The binder covers a largely helical surface of a DNA gyrase/topoisomerase IV subunit A-like protein from Nocardioides aurantiacus, where exposed hydrophobic side chains lie among acidic and basic ones. The binder is a nanobody, numbered sequentially along its chain. All structures and effects on binding described here are computed, so they are plausible estimates rather than measurements.

Target sequence, possibly a single domain of the protein: MAMASNDDGEQIWAKQERLTLLDALIAATSRRDEVFAVLSRSEDPERAVSELRQLLSIEEIPARAIVDLQLRRFTSGERQKLADMRAELLSELD

Starting nanobody: EVQLVESGGGLVQAGGSLRLSCVASGIDIILNTMAWYRQPPGNERDWVATIPAFSPKYADSVKGRFTVSRDNAKNTLYLQMNSLEPEDTATYYCWDENNGIWGQGTLVTVSS

Predicted complex (target, then binder):
């Protein structure tokens, strides 16, 4: 039987990290015109990551996740799934 | 359906390195807390590392030698294993904590 690491503090901080990522993705898919403008004018993905950090006030890892998003994530249904995941995660954090 | 497939295991000399891969389908791994476990022959499955989104955590026995990372474009989780010791011999498993799904494992054998 495999045992997962069980630390109440780590569990909560892990959920908080996932929430931070979800917030970044939701912000990016809501402000999509601004995000695509950054992508359009950027010479390469690294420049886009740097610009997205400033645009959305986020750290590098969430910004890199935005650059790697599949375009389907910008559809309304997929955006709703992100919102639903966020709501569920918030309910788990109280 | 969610599926996790590990690869990259094999036979390696002590002091060597291997990189394991876990390819996911049916989920985007970046949205989930992912982990690596290992099961030494005849023993229980032990936690190796966990990565929720940004900040990986490692078991003391592998800290400084192993690195977990993701490639979002390939939907793949990696475990870079350096300075391998015979005690690292095990079947290594990828775990999706949020869906409760295991991969089928990849065998790593470290010889003296």
């Amino acid at each position: 039987m495999a045992m997962a690491s069980n630390d109440d503090g780590e569990q909560i901080w892990a959920k908080q990290e996932r929430l931070t990522l979800l917030d970044a993705l939701i912000a990016a898919t809501s402000r999509r015109d601004e995000v695509f403008a950054v992508l359009s004018r950027s010479e390469d993905p690294e420049r886009a990551v740097s610009e997205l950090r400033q645009l959305l006030s986020i750290e590098e890892i969430p910004a890199r996740a935005i650059v790697d998003l599949q375009l389907r994530r910008f559809t309304s249904g997929e955006r709703q799934k992100l919102a639903d995941m966020r709501a569920e995660l918030l309910s788990e954090l109280d | 359906e969610v599926q996790l497939v590990e690869s990259g295991g094999g036979l390696v000399q002590a002091g060597g390195s291997l990189r394991l891969s876990c390819v996911a389908s049916g989920i985007d791994i970046i949205l989930n807390t992912m982990a690596w476990y290992r099961q030494p022959p005849g023993n229980e499955r032990d936690w190796v590392a966990t990565i929720p989104a940004f900040s990986p955590k490692y078991a003391d026995s592998v800290k400084g030698r192993f690195t977990v990372s993701r490639d979002n474009a390939k939907n793949t989780l990696y475990l870079q294993m350096n300075s391998l010791e015979p005690e690292d011999t095990a079947t290594y498993y990828c775990w999706d904590e949020n869906n409760g799904i295991w991969g089928q494992g990849t065998l790593v054998t470290v010889s003296s």

In the starting design, which is the first lead, CDR1 meets target R18, L21, R73 and their neighbours. CDR2 lies against target W13, A14 and E17 and reaches I61 and P62.

## Variant 1: D28->E

With D28->E in CDR1, predicted affinity is essentially unchanged. The aspartate forms a salt bridge with target R73; the longer glutamate keeps it, packs against that arginine and also pairs with target R72. Either acid seems to suit this basic patch, and D28 stays.

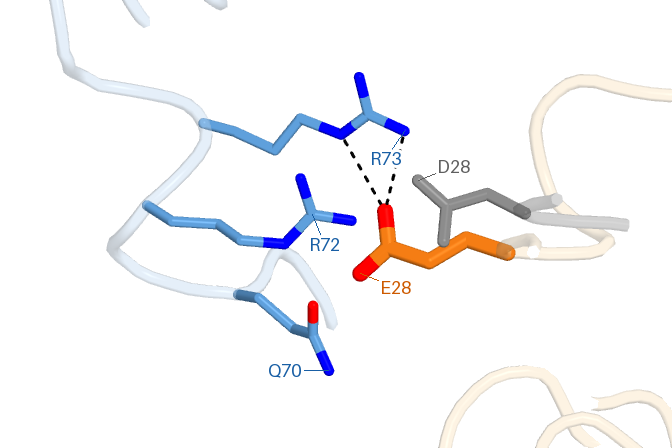
Close-up of D28->E with target Q70, R72 and R73, showing the old side chain in gray, the new one in orange and target residues in blue. In every panel, a dashed line is a polar contact in that particular model; a bond that most other predictions lack is treated as absent in the text.

## Variant 2: K57->R

The CDR2 change K57->R has a neutral predicted effect. Lysine touches target E10 and W13, whereas arginine touches only W13. The larger basic group finds no new partner, and the current lead keeps its lysine.

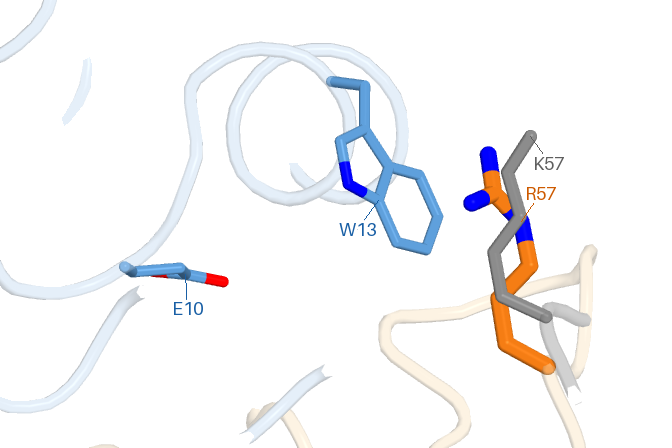
K57->R beside target E10 and W13.

## Variant 3: L31->V and F54->L

Combining L31->V in CDR1 with F54->L in CDR2 leaves the modelled interface about as good as before. Valine retains the backbone hydrogen bond to target R18 but rests on L21 and L22 instead of L82 and M85. Leucine preserves the phenylalanine's contacts except for target L21, which binder A53 now touches. These hydrophobic surfaces apparently tolerate some repacking. Neither change is adopted.

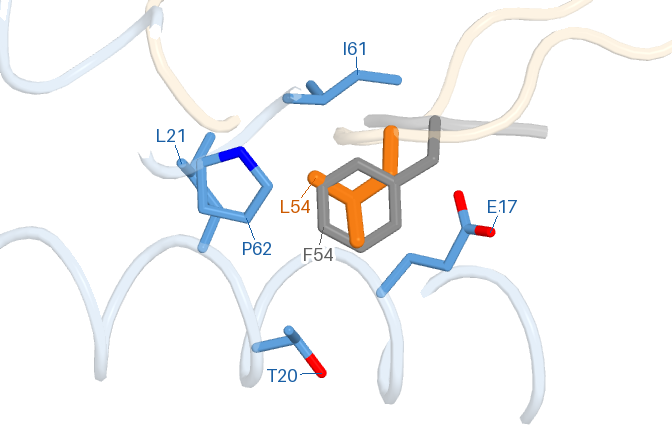
F54->L among target E17, T20, L21, I61 and P62.

## Variant 4: P52->Y and S55->T

When CDR2 receives P52->Y and S55->T, predicted affinity increases. Tyrosine lies on target W13 and A14, as proline does. Threonine, like serine, packs on W13 and hydrogen-bonds to target E17 through backbone and side chain. Between them, binder A53 gives up a backbone bond to E17 and gains contact with target R18.

Larger side chains may fit the same partners more closely, but the contacts do not identify which change helps. Both enter the current lead.

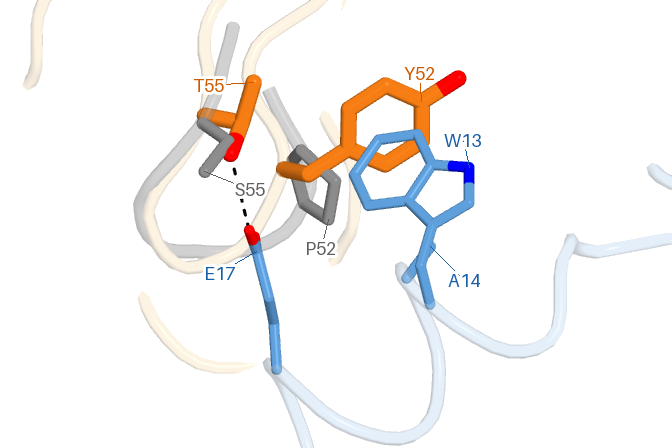
P52->Y and S55->T with target W13, A14 and E17.

## Variant 5: I30->S and F54->Y

With I30->S in CDR1 and F54->Y in CDR2, the modelled interface deteriorates sharply. Serine trades the isoleucine's packing on target L21 for a hydrogen bond to R73. Tyrosine still meets target E17 and I61 but loses T20 and P62. Both changes add a hydroxyl where a nonpolar side chain was packed, and the lost packing may outweigh the new bond. The pair is discarded.

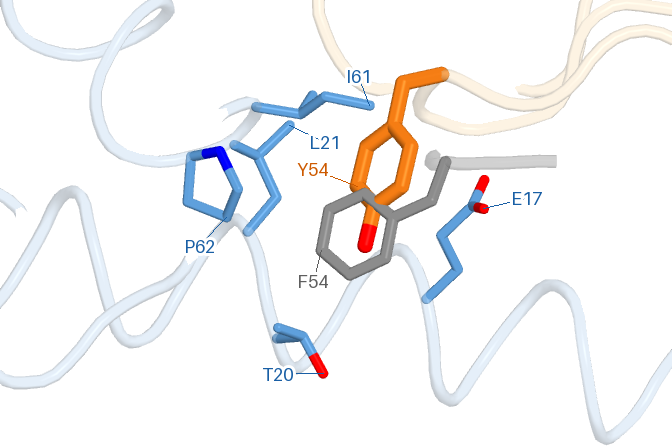
F54->Y with target E17, T20, L21, I61 and P62.

## Variant 6: Y52->K and T55->L

The predicted effect of Y52->K and T55->L, both in CDR2, is strongly negative. The nanobody can no longer be placed with confidence, so its new contacts are unknown. Lysine brings a charge to the position facing target W13 and A14, and leucine lacks the hydroxyl that bonds to target E17. Either could be responsible, and the current lead stands.

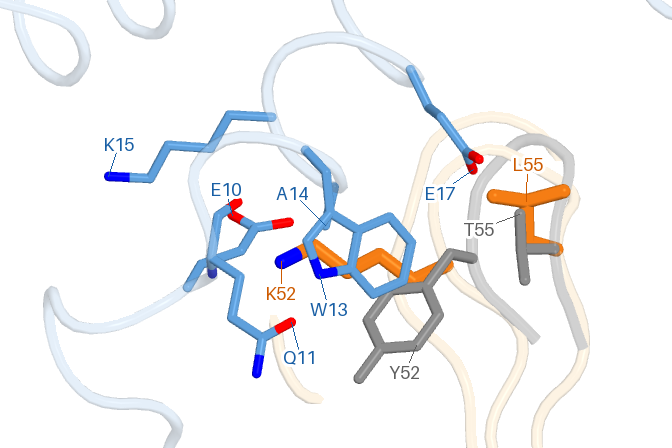
Y52->K and T55->L laid onto the earlier design's pose, near target E10, W13, A14 and E17.

## Variant 7: I30->R and L31->T

Introducing I30->R and L31->T into CDR1 decreases predicted affinity greatly. The nanobody adopts a different pose, in which arginine has no consistent partner and threonine only grazes target Q70 and R72. The former packing on target L21, L82 and M85 is gone. A positive charge near target R73 is plausibly unwelcome, although the smaller, more polar threonine may contribute. Neither is kept.

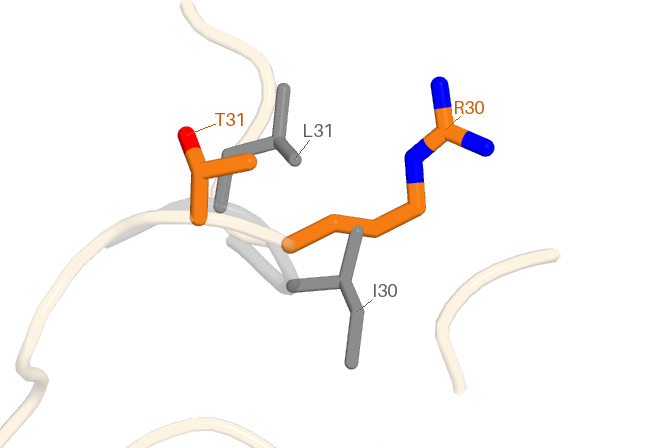
I30->R and L31->T with the old binder laid onto the new pose, where no target residue is close enough to draw.

## Variant 8: L31->F

On its own, L31->F makes no appreciable difference to predicted affinity. The ring keeps the leucine's contacts with target R18, L82 and M85 and extends to L22 and L25. This hydrophobic patch has room for an aromatic group, but covering more of it brings no evident benefit. L31 remains.

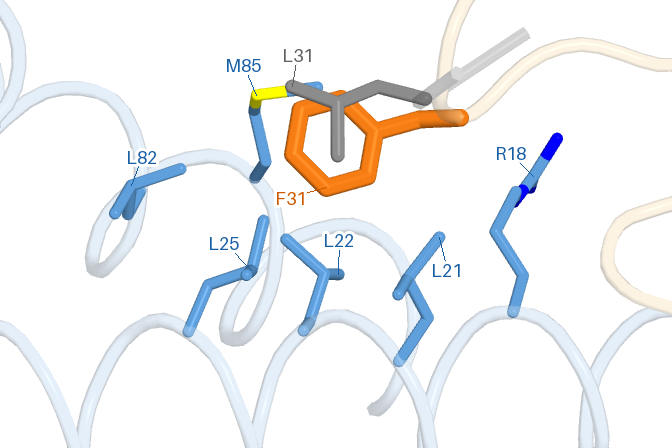
L31->F among target R18, L21, L22, L25, L82 and M85.

## Variant 9: N98->D and G100->P

The CDR3 changes N98->D and G100->P together have a neutral predicted effect. Asparagine only brushes target E10 and R18, while aspartate forms a salt bridge with R18. Neither glycine nor proline at position 100 engages the target steadily. Binder I30 meanwhile loses target L21, which may offset the new ion pair. The current lead is unchanged.

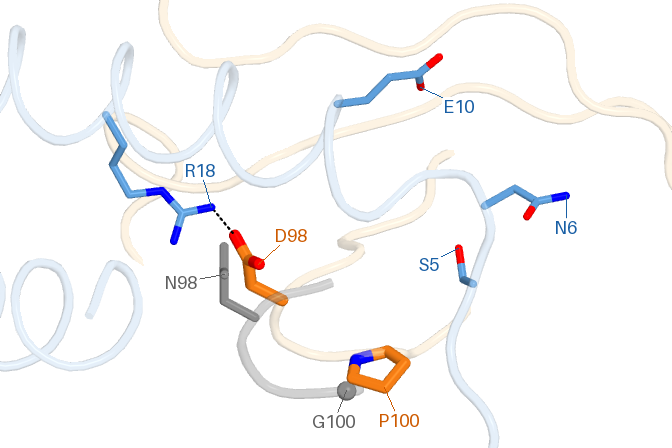
N98->D and G100->P near target S5, N6, E10 and R18.

## Variant 10: Y52->A and G100->K

With Y52->A in CDR2 and G100->K in CDR3, the modelled interface improves. Alanine retains target W13 and A14 and adds E17, while lysine just reaches target G9. Elsewhere, binder T50 packs on W13, and binder Y37 and E97 hydrogen-bond to the backbone of target N6 and E10, respectively.

Removing the ring may let the nanobody settle closer, and lysine may suit the acidic stretch around target G9. Their contributions cannot be separated, and both are carried forward.

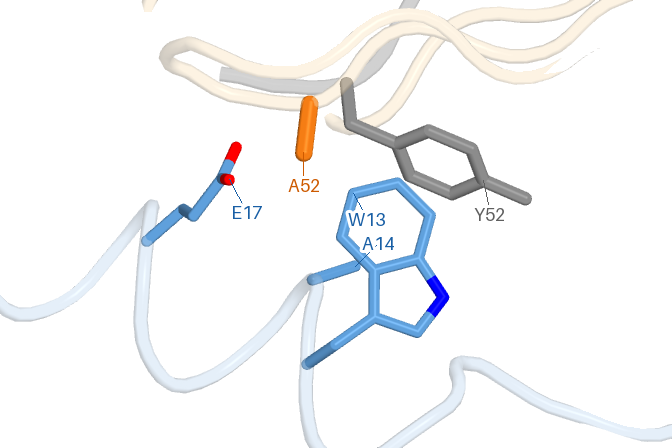
Y52->A against target W13, A14 and E17.

## Variant 11: I30->V and T33->S

Predicted affinity decreases when CDR1 carries I30->V and T33->S. Valine makes only marginal contact with target L21, on which isoleucine packs, and with R73. Serine preserves the threonine's hydrogen bond and packing with target E10. Shorter reach at position 30 is a likely cost, although binder Y37 and T50 also lose contacts. The variant is set aside.

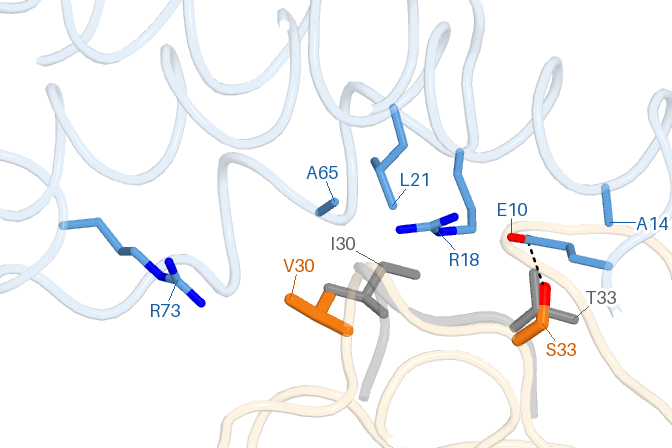
I30->V and T33->S with target E10, A14, R18, L21, A65 and R73.

## Variant 12: T55->D and N98->D

Pairing T55->D in CDR2 with N98->D in CDR3 has a strongly negative predicted effect. Position 55 loses both hydrogen bonds to target E17. In the current lead N98 hydrogen-bonds to target E10; aspartate instead sets a like charge beside it, while pairing with R18.

Each change thus replaces a hydrogen-bond donor with an acid facing a glutamate. N98->D may cost more than in variant 9 because there is now a bond to lose. Both changes are dropped.

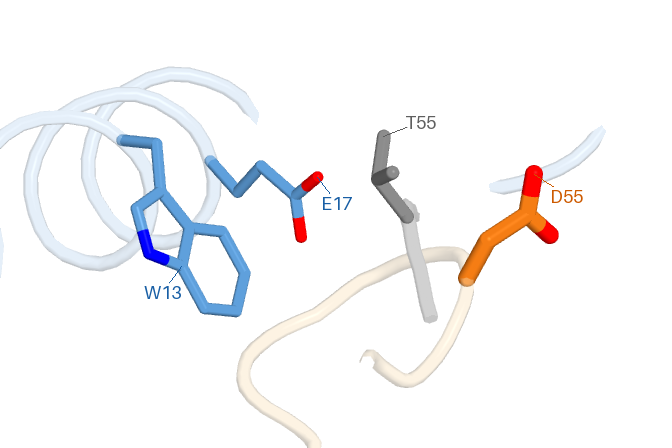
T55->D beside target W13 and E17.

## Variant 13: N32->H and T33->F

After N32->H and T33->F in CDR1, the modelled interface is of similar quality. Histidine, like asparagine, only skims target R18 and M85. Phenylalanine gives up the hydrogen bond to target E10 but lies across G9, E10 and A14, so broader packing may compensate. The current lead is retained.

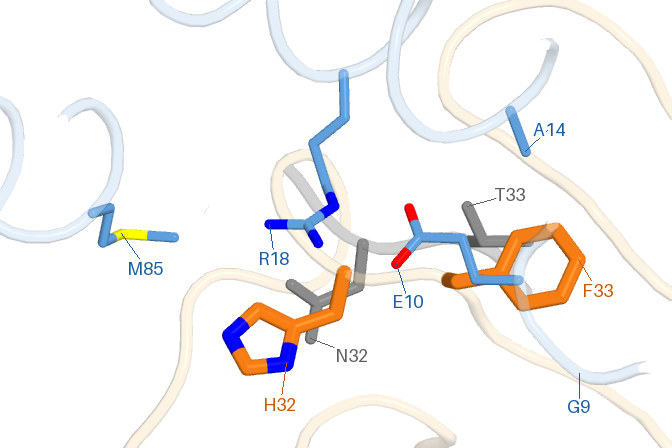
N32->H and T33->F with target G9, E10, A14, R18 and M85.

## Variant 14: K57->R

Applied to the current lead, K57->R leaves predicted affinity level. Arginine keeps the lysine's contact with target W13 and adds M1, while binder Y37 loses its bond to target N6. The two bases seem interchangeable here, and lysine stays.

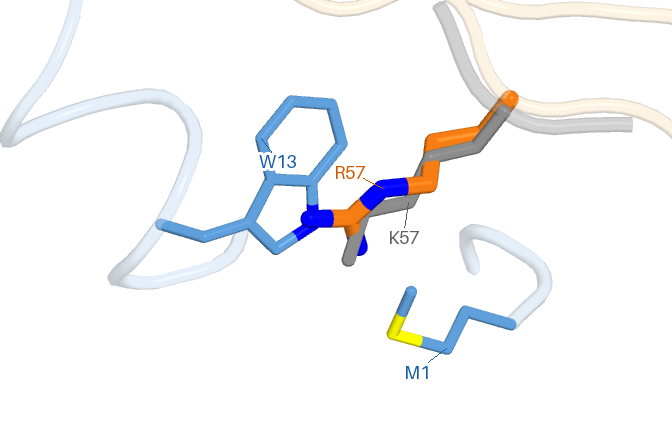
K57->R with target M1 and W13.

## Variant 15: L31->R and N32->W

The modelled interface deteriorates markedly with L31->R and N32->W in CDR1. Arginine loses the leucine's backbone bond to target R18 and its firm packing on L82 and M85. Tryptophan does pack on M85, but binder I30 loses target L21. A charge on this hydrophobic patch, close to R18, is a plausible cause, though the bulky tryptophan may also disturb the loop. Neither change is retained.

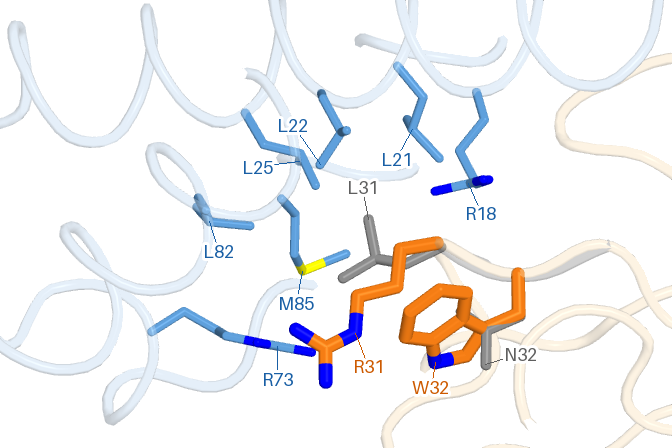
L31->R and N32->W near target R18, L21, L22, L25, R73, L82 and M85.

## Variant 16: E97->H and N98->D

For E97->H with N98->D in CDR3, predicted affinity decreases steeply. Histidine still packs on target E10 but lacks the glutamate's hydrogen bond to its backbone. Aspartate again exchanges a bond to E10 for a like-charge approach and a salt bridge with target R18. Losing both bonds to E10 probably outweighs that bridge, and the current lead stands.

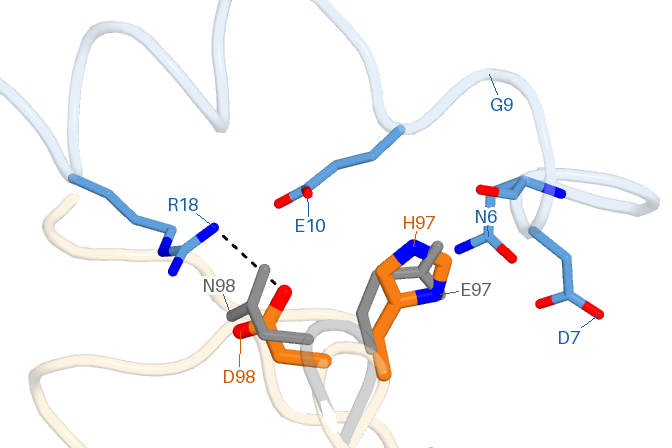
E97->H and N98->D with target N6, D7, G9, E10 and R18.

## Variant 17: I30->E

The single CDR1 change I30->E increases predicted affinity greatly. Glutamate keeps the isoleucine's packing on target L21 and adds a salt bridge with R73. Binder L31 now packs on R73 too, and binder E97 and N98 gain contacts with target G9 and R18, although Y37 and T50 lose theirs.

Glutamate appears to serve both neighbours, offering methylene groups to the leucine and a carboxylate to the arginine. Serine, arginine and valine, each tested alongside another change, cannot supply this combination. The variant becomes the current lead.

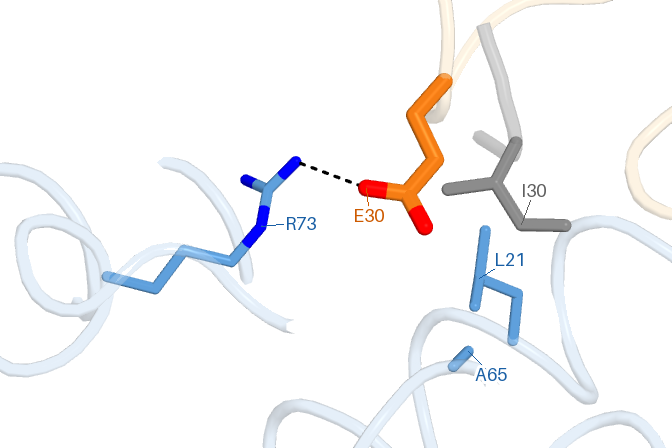
I30->E with target L21, A65 and R73.

## Variant 18: L31->Y and F54->S

With L31->Y in CDR1 and F54->S in CDR2, the predicted effect is strongly negative. Tyrosine keeps the leucine's contacts, adds target L22 and L25, and hydrogen-bonds to R73. Serine keeps the backbone bond to target E17 but packs only on I61, losing T20, L21 and P62. Binder E30 also leaves L21. Lost hydrophobic cover is the likelier cause, though neither change is tested alone. The pair is discarded.

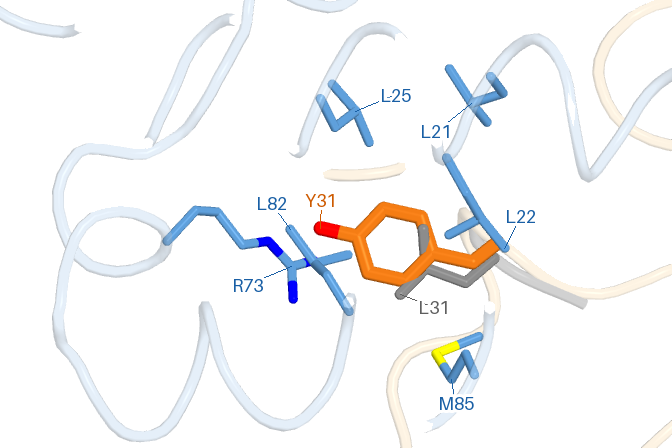
L31->Y among target L21, L22, L25, R73, L82 and M85.

## What the target asks of a binder

The best design is variant 17, which differs from the start by I30->E, P52->A, S55->T and G100->K. Its interface is modelled with confidence, and its predicted affinity is far higher than the starting design's.

Final nanobody: EVQLVESGGGLVQAGGSLRLSCVASGIDIELNTMAWYRQPPGNERDWVATIAAFTPKYADSVKGRFTVSRDNAKNTLYLQMNSLEPEDTATYYCWDENNKIWGQGTLVTVSS

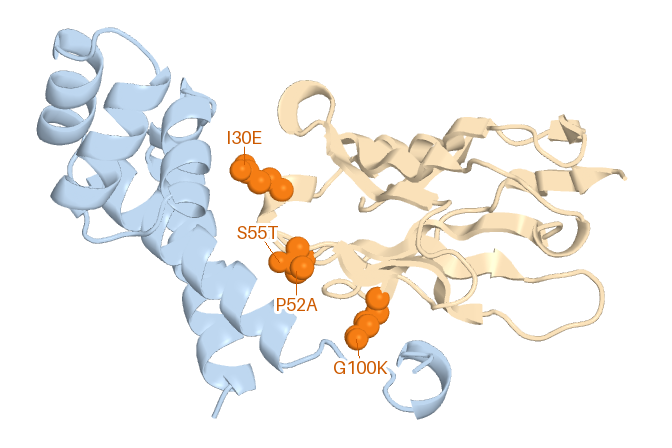
The final complex, with the target in pale blue, the binder in pale orange and side chains that differ from the start as orange spheres.

The predictions favor acids at binder positions 28 and 30, facing target R72 and R73, above all a glutamate at 30 that also packs on target L21. They favor nonpolar side chains at binder 31, against target L82 and M85, and at binder 54, against target T20, L21, I61 and P62. Along target W13, A14 and E17, the preferred design has alanine at 52 and a hydroxyl-bearing threonine at 55. Binder E97 and N98 supply hydrogen bonds to target E10, while positions 33 and 57 tolerate alternatives.

The features to avoid are inferred from paired changes and are less certain. The predictions disfavor positive charge at binder 30, 31 or 52, shorter side chains at 30, polar groups at 54, loss of the hydroxyl at 55, and acids that displace hydrogen bonds to target E10 or E17.